Researcher: A loop histidine, close to a phenylalanine and a cysteine, marks this site on a ferredoxin family protein from the TACK group.

The target is: MSEKEYDGIPRSKIPWDPIIDYERCTTCNKCVEFCHVGAFASKKEEGSRKTVVKPNKCIVFCRGCEDICPTGAITHPSEKQTQKIIDKLKTKKEV

The starting minibinder is: MSESAWKQFAGLFSGVMPKSDRKELIRLMRRYGENKEKIARLALKYASQIQAPMLRNYKDEVEDHFDEEDVEKMSDVIDAVLAAKEALNQ

The two are predicted to dock like this:
């Protein structure tokens, strides 16, 4: 299957994944249940569960899961820096 | 089902739309046919703060992840914002 694109750029080239602060995360998995694109998963590790991020699944510039997390453990990269990367890739692709 | 779909749709606007307005959007979407105009006005409040490529991407993503009936409603909202941005940008 062909990869999804954002403004003509393959999704995998755009750094926009959620970031989990594991000092705040309680492994409640509300983000796993919320995100239909599957940006989060529950991983079993030595008899316990850990919430992990699945790379390149988050919708570019989406932040919906930030408000779902009860401890505020979820953030995203800088929109400005991500846009700079997109713009650079668009210029390079056109050449 | 519909509640979860509207929370996720409203979440796409979380970078620009404040939480109170996103909750209102969810409430209005539950009764889309009765609230179509109010929904459009709410989304249009933030049209200048949302990039057109983001809206086009959201439209593509909702098509893959929601029921066809919900996609139609979500797409109508996104298309209203896109049309307003085009008119504003000339």
């Amino acid at each position: 299957m062909s990869e999804k694109e954002y403004d003509g750029i393959p999704r995998s080239k755009i750094p926009w994944d959620p970031i989990i602060d594991y000092e705040r995360c309680t492994t409640c998995n509300k983000c796993v249940e919320f995100c239909h694109v599957g940006a989060f998963a529950s991983k079993k590790e030595e008899g316990s569960r850990k919430t992990v991020v699945k790379p390149n699944k988050c919708i570019v510039f989406c932040r919906g899961c930030e408000d779902i997390c009860p401890t505020g453990a979820i953030t995203h990269p800088s929109e400005k820096q991500t846009q700079k990367i997109i713009d650079k890739l668009k210029t390079k692709k056109e050449v | 089902m519909s509640e979860s779909a509207w929370k996720q749709f409203a979440g796409l606007f979380s970078g620009v739309m404040p939480k109170s307005d996103r909750k209102e959007l969810i409430r209005l979407m539950r009764r889309y046919g009765e609230n179509k105009e109010k929904i459009a006005r709410l989304a249009l409040k933030y049209a200048s703060q949302i990039q057109a490529p983001m809206l086009r991407n959201y439209k593509d993503e909702v098509e893959d992840h929601f029921d066809e009936e919900d996609v139609e409603k979500m797409s109508d909202v996104i298309d209203a914002v896109l049309a307003a941005k085009e008119a504003l940008n000339q």

How do they meet?

Modeller: The structures are computed, and every change in binding is a prediction rather than a measurement. On binder helix 1, Gln8 rests against target Phe34 and His36, and Leu12 against target Ile59 and Cys62. Helix 4 runs past target Lys4, Tyr6 and Phe61. Each variant is built on the best design so far, the template.

Researcher: What does K7Y/M54R do?

Modeller: It scores above the start and becomes the template. Met54 lay against target Tyr6 and Phe61. Arg54 keeps the Phe61 contact, makes a backbone hydrogen bond with Tyr6 and adds a salt bridge to target Glu79. Position 7 only grazes target Phe34 either way, so arginine is the likelier contributor, though neither mutation is isolated.

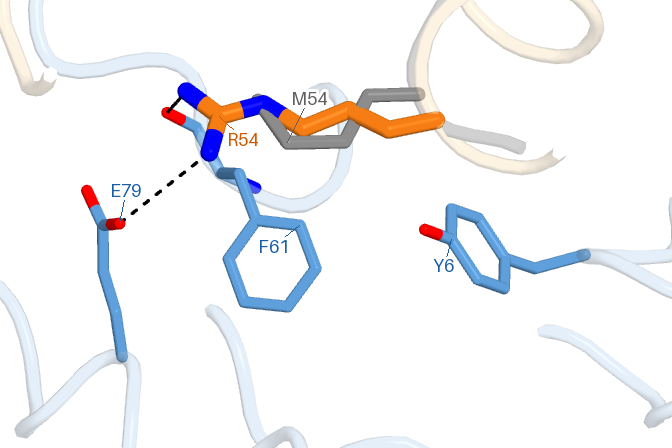
M54R, with the old side chain gray, the new one orange, and target Tyr6, Phe61 and Glu79 blue. Dashes in these pictures mark polar contacts in a single prediction; the description keeps to bonds found in a majority of the models.

Researcher: And G11K/R22S?

Modeller: It scores far below the template. Lys11 takes over the salt bridge that Arg22, on helix 2, made with target Asp67. But Gly11's backbone hydrogen bond to target Arg63 goes, as does Leu12's packing, suggesting that a side chain here pushes helix 1 away.

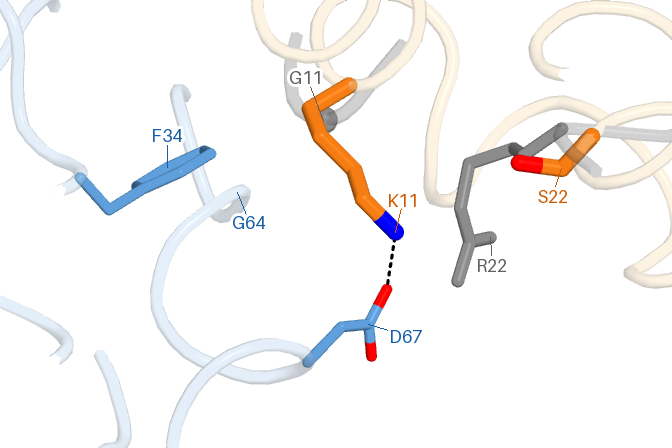
G11K/R22S with target Phe34, Gly64 and Asp67.

Researcher: What about Q8E/N57A?

Modeller: This is a much poorer predicted binder. Glu8 still hydrogen-bonds to target His36, and Ala57, like Asn57, touches target Tyr6. However, binder Gly11 and Leu12 lose their contacts. A charge at position 8 may be costly to bury.

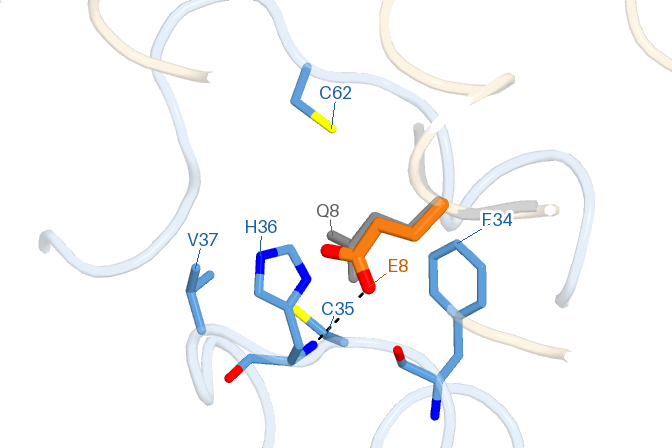
Q8E with target Phe34, Cys35 and His36.

Researcher: How does G11V/D64Q fare?

Modeller: It scores below the template. Val11 meets target Phe34 and Gly64 but gives up glycine's backbone bond. On helix 4, Asp64's salt bridge to target Lys4 becomes a hydrogen bond from a neutral glutamine. Either could be responsible.

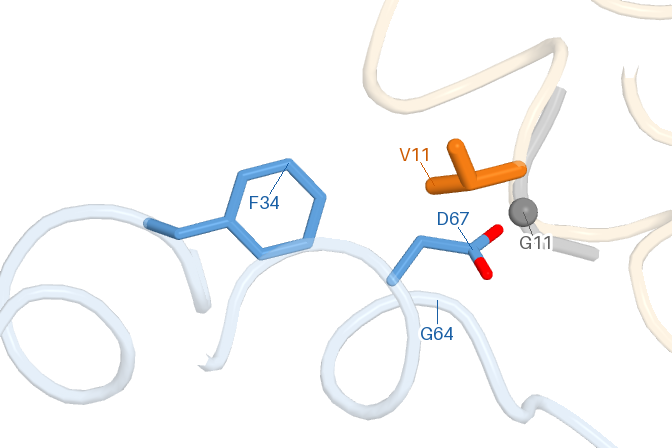
G11V with target Phe34, Gly64 and Asp67.

Researcher: And G11R/S14L?

Modeller: It falls far below the template. Gly11 and loop residue Ser14 both met target Arg63, but this variant cannot be placed reliably, so crowding or charge repulsion there is only a guess.

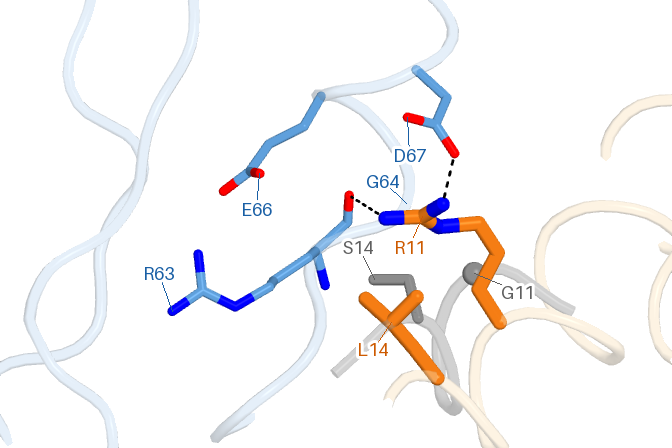
G11R/S14L with target Arg63, Gly64 and Asp67.

Researcher: What happens with D64Y/F66Q?

Modeller: Predicted binding is much poorer. Tyr64 finds no lasting partner to replace target Lys4. Gln66, in the loop after helix 4, still touches target His36, but binder Gln8 loses its bond to that residue's backbone and Leu12 loses its packing.

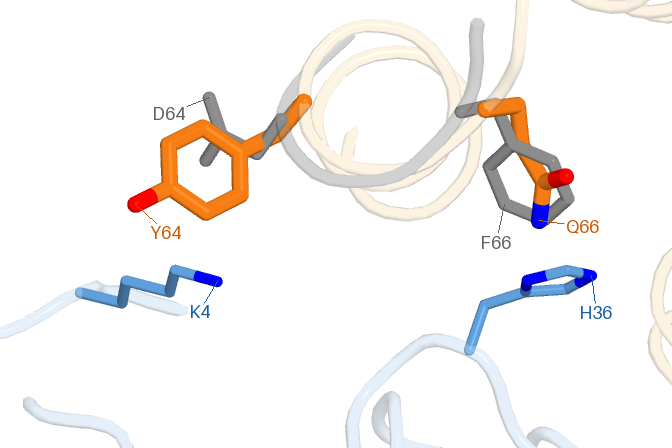
D64Y/F66Q with target Lys4 and His36.

Researcher: And Q8H/H65N/F66Y?

Modeller: That scores below the template. His8 stays against target Phe34 but lacks glutamine's hydrogen bonds to target His36. Asn65 leaves target Lys4 and Val37 for His36, which Tyr66 still touches. The lost hydrogen bonds may matter, although Leu12 and Asp64 also lose their partners.

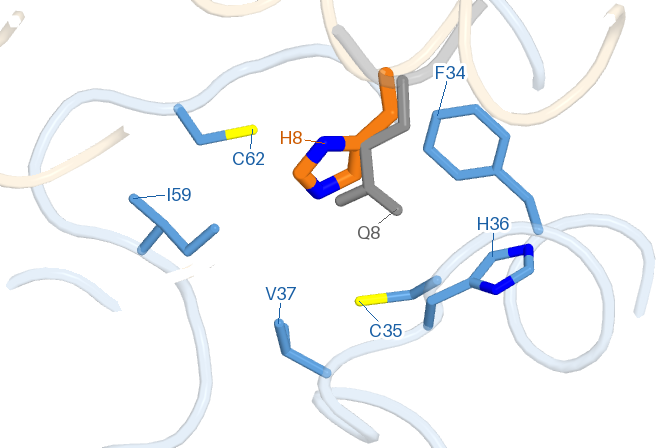
Q8H with target Phe34, Cys35 and His36.

Researcher: What does E61M/H65Q give?

Modeller: A far poorer predicted binder. Met61 keeps Glu61's contact with target Ile59 but cannot form its salt bridge to target Lys4. Gln65 moves from target Lys4 and Val37 to His36, and Asp64's bridge and Leu12's packing go too. Stripping so many polar partners from the lysine's side chain may be costly.

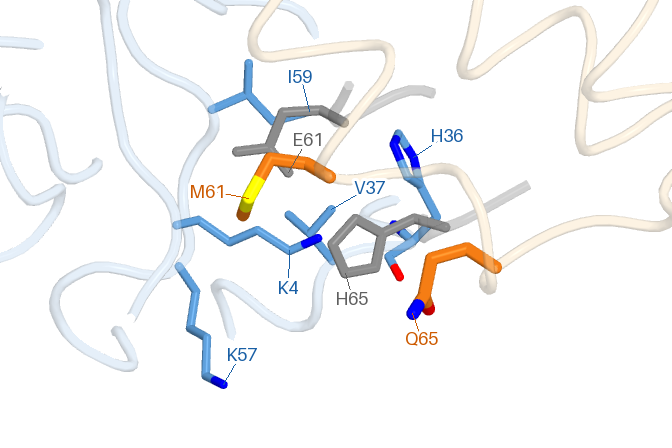
E61M/H65Q with target Lys4, His36, Val37 and Ile59.

Researcher: And Y7M/P53N?

Modeller: It scores about level with the template and is not kept. Met7 sits more fully against target Phe34 and reaches target Ile68. Asn53 adds a hydrogen bond to target Asp7, which proline simply rested on. Losing Arg54's backbone bond to target Tyr6 may offset these gains.

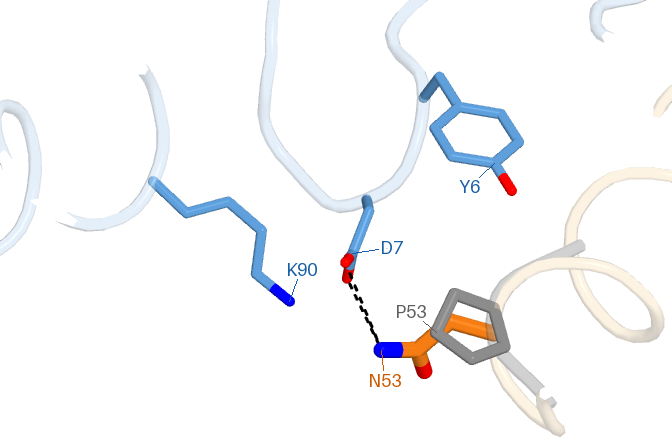
P53N with target Tyr6, Asp7 and Lys90.

Researcher: How about R54W/D64S?

Modeller: It scores far below the template. Trp54 preserves the contacts with target Tyr6 and Phe61, but the salt bridge to target Glu79 is gone, and Ser64 hardly reaches target Lys4. This suggests that at least one of those charge pairs matters.

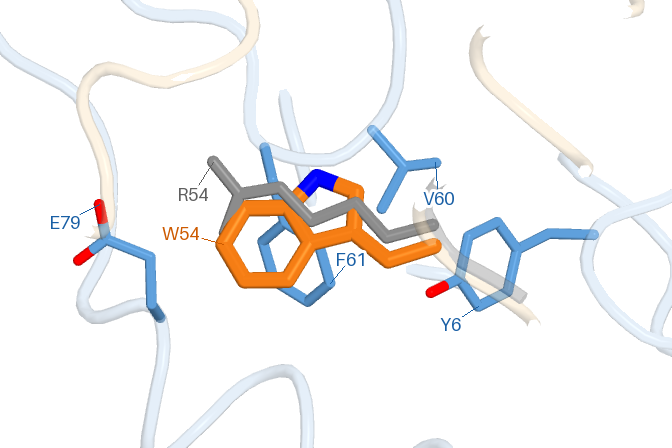
R54W with target Tyr6, Phe61 and Glu79.

Researcher: And S4I/S14G/F66S?

Modeller: It is a poorer predicted binder. Ile4 on helix 1 gains packing against target Phe34, but Gly14 only skims target Arg63, and Ser66 covers little of target His36. Gln8's bond to the His36 backbone and Leu12's packing also go, perhaps because Phe66's ring helped seat helix 1.

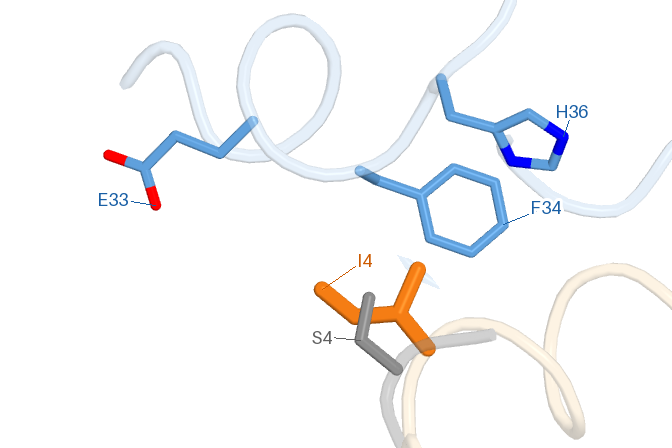
S4I with target Glu33, Phe34 and His36.

Researcher: What about A5E/N57R?

Modeller: It lands far below the template. Ala5 lay at the edge of target His36, and Asn57 against target Tyr6. The larger, charged replacements yield no dependable model of the complex, so contacts cannot explain the result.

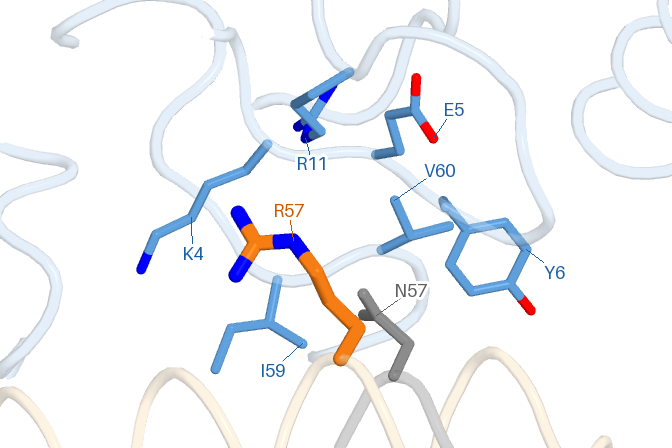
N57R with target Glu5, Tyr6 and Arg11.

Researcher: And S14G/Q51H?

Modeller: This scores above the template and replaces it. Gly14 again has less contact with target Arg63. In a binder loop, His51 brushes target Gln83, where glutamine had no steady partner, and Asp64 adds packing against target Lys4. These small changes do not clearly explain the gain, though glycine may let its loop relax.

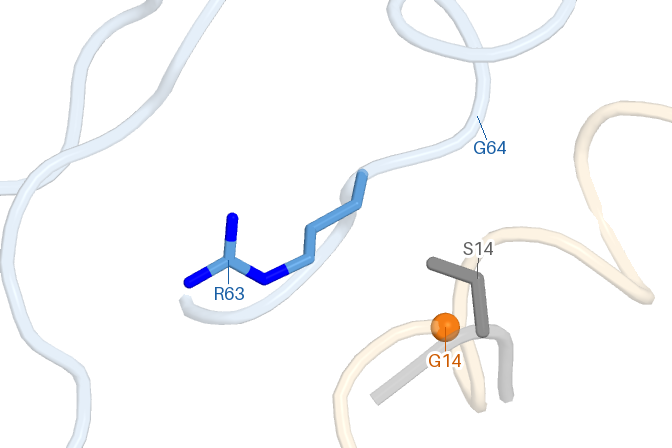
S14G with target Arg63 and Gly64.

Researcher: What does M29A/E61M/V62I do?

Modeller: It is a better predicted binder and the new template. Positions 29 and 62, on helices 2 and 4, have no steady target contact before or after. Met61 stays on target Ile59, a plausible hydrophobic match, while positions 61 and 65 lose their polar links to target Lys4. Unlike in E61M/H65Q, His65 and Asp64's salt bridge remain. The gain could also come from within the binder's fold.

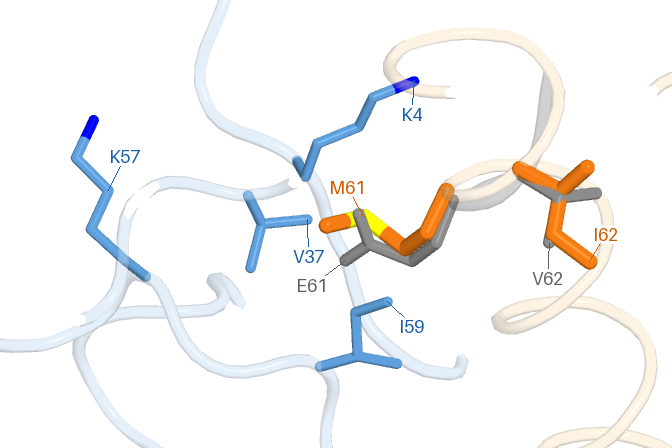
E61M/V62I with target Lys4, Val37 and Ile59.

Researcher: And R54Y/F66Y?

Modeller: It scores far below the template. Tyr54 lies against target Ile59, Phe61 and Cys62, without arginine's links to target Tyr6 and Glu79. Tyr66 gains a hydrogen bond to target His36, but the binder shifts, and Gln8 and Gly11 lose theirs. The new contacts apparently do not compensate.

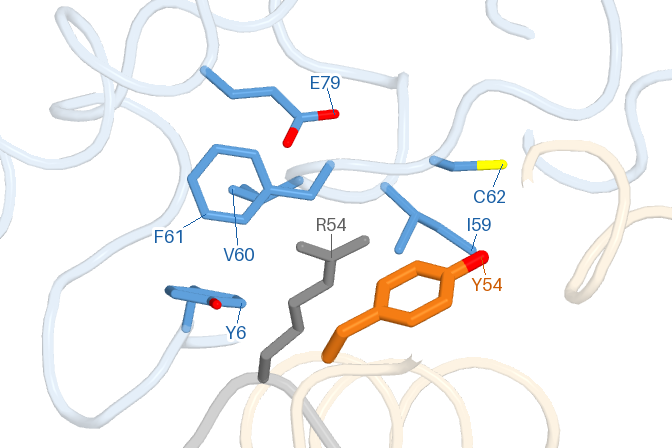
R54Y with target Tyr6, Ile59, Phe61, Cys62 and Glu79.

Researcher: How does G15W/N57M/M61T fare?

Modeller: Predicted binding is much poorer. Trp15 covers target Arg63 more than glycine did, Met57 spreads from target Tyr6 to Glu5, Arg11 and Val60, and Thr61 still touches target Ile59. Yet Leu12's packing and Gln8's bond to the target His36 side chain vanish, so the added bulk may unseat helix 1.

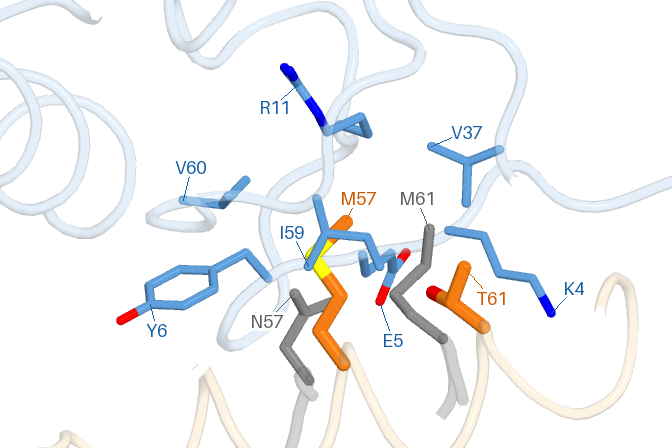
N57M/M61T with target Glu5, Tyr6, Arg11, Ile59 and Val60.

Researcher: And H51Q/P53H/H65D?

Modeller: It comes out far below the template. Asp65 keeps target Val37 and gains a salt bridge to target Lys4. However, Gln51 leaves target Gln83, His53 loosens proline's contact with target Asp7, and hydrogen bonding by Gln8 and Arg54 suffers. Those losses seem to outweigh the new charge pair.

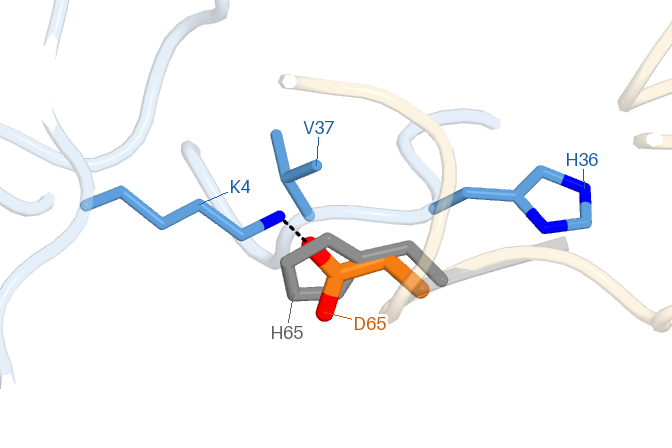
H65D with target Lys4, His36 and Val37.

Researcher: What about K19N/H65V?

Modeller: It is a far poorer predicted binder. Position 19 on helix 2 only grazes target Asp67 either way, and Val65 keeps target Val37 while adding target His36. The contacts leave this drop unexplained.

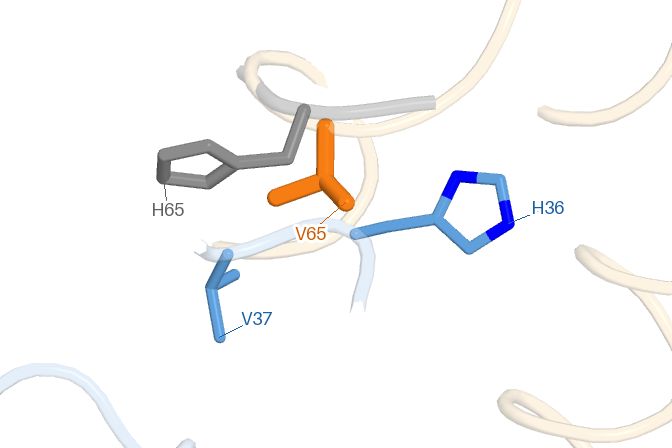
H65V with target His36 and Val37.

Researcher: Which design is best overall?

Modeller: The one carrying K7Y/S14G/M29A/Q51H/M54R/E61M/V62I. It scores far above the start, with a confidently predicted interface.

Its sequence is: MSESAWYQFAGLFGGVMPKSDRKELIRLARRYGENKEKIARLALKYASQIHAPRLRNYKDMIEDHFDEEDVEKMSDVIDAVLAAKEALNQ

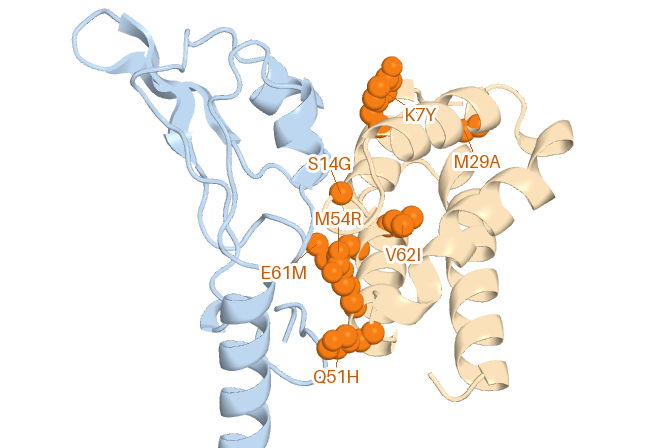
The final complex, with the target pale blue, the binder pale orange, and side chains that differ from the start as orange spheres.

Researcher: So what does this target want from a binder?

Modeller: The predictions favor a closely seated helix 1: a neutral Gln8 hydrogen-bonding to target His36, Gly11 against the backbone of target Arg63, and hydrophobic Leu12 on target Ile59 and Cys62. Around it they favor complementary charges, with binder Arg54, Arg22 and Asp64 facing target Glu79, Asp67 and Lys4, respectively. Tyr58 and Met61 supply nonpolar surface for target Ile59, compact Pro53 and Asn57 meet target Asp7 and Tyr6, and the rings of His65 and Phe66 cover target Val37 and His36.

Because the mutations come in groups, rules for single positions are inferences. Still, the predictions argue against adding a side chain at binder position 11, swapping Arg54 for an aromatic residue, removing Asp64's charge, or replacing Gln8, Asn57, His65 or Phe66. They favor preserving the Gln8 hydrogen bonds and Leu12 packing over adding contacts elsewhere.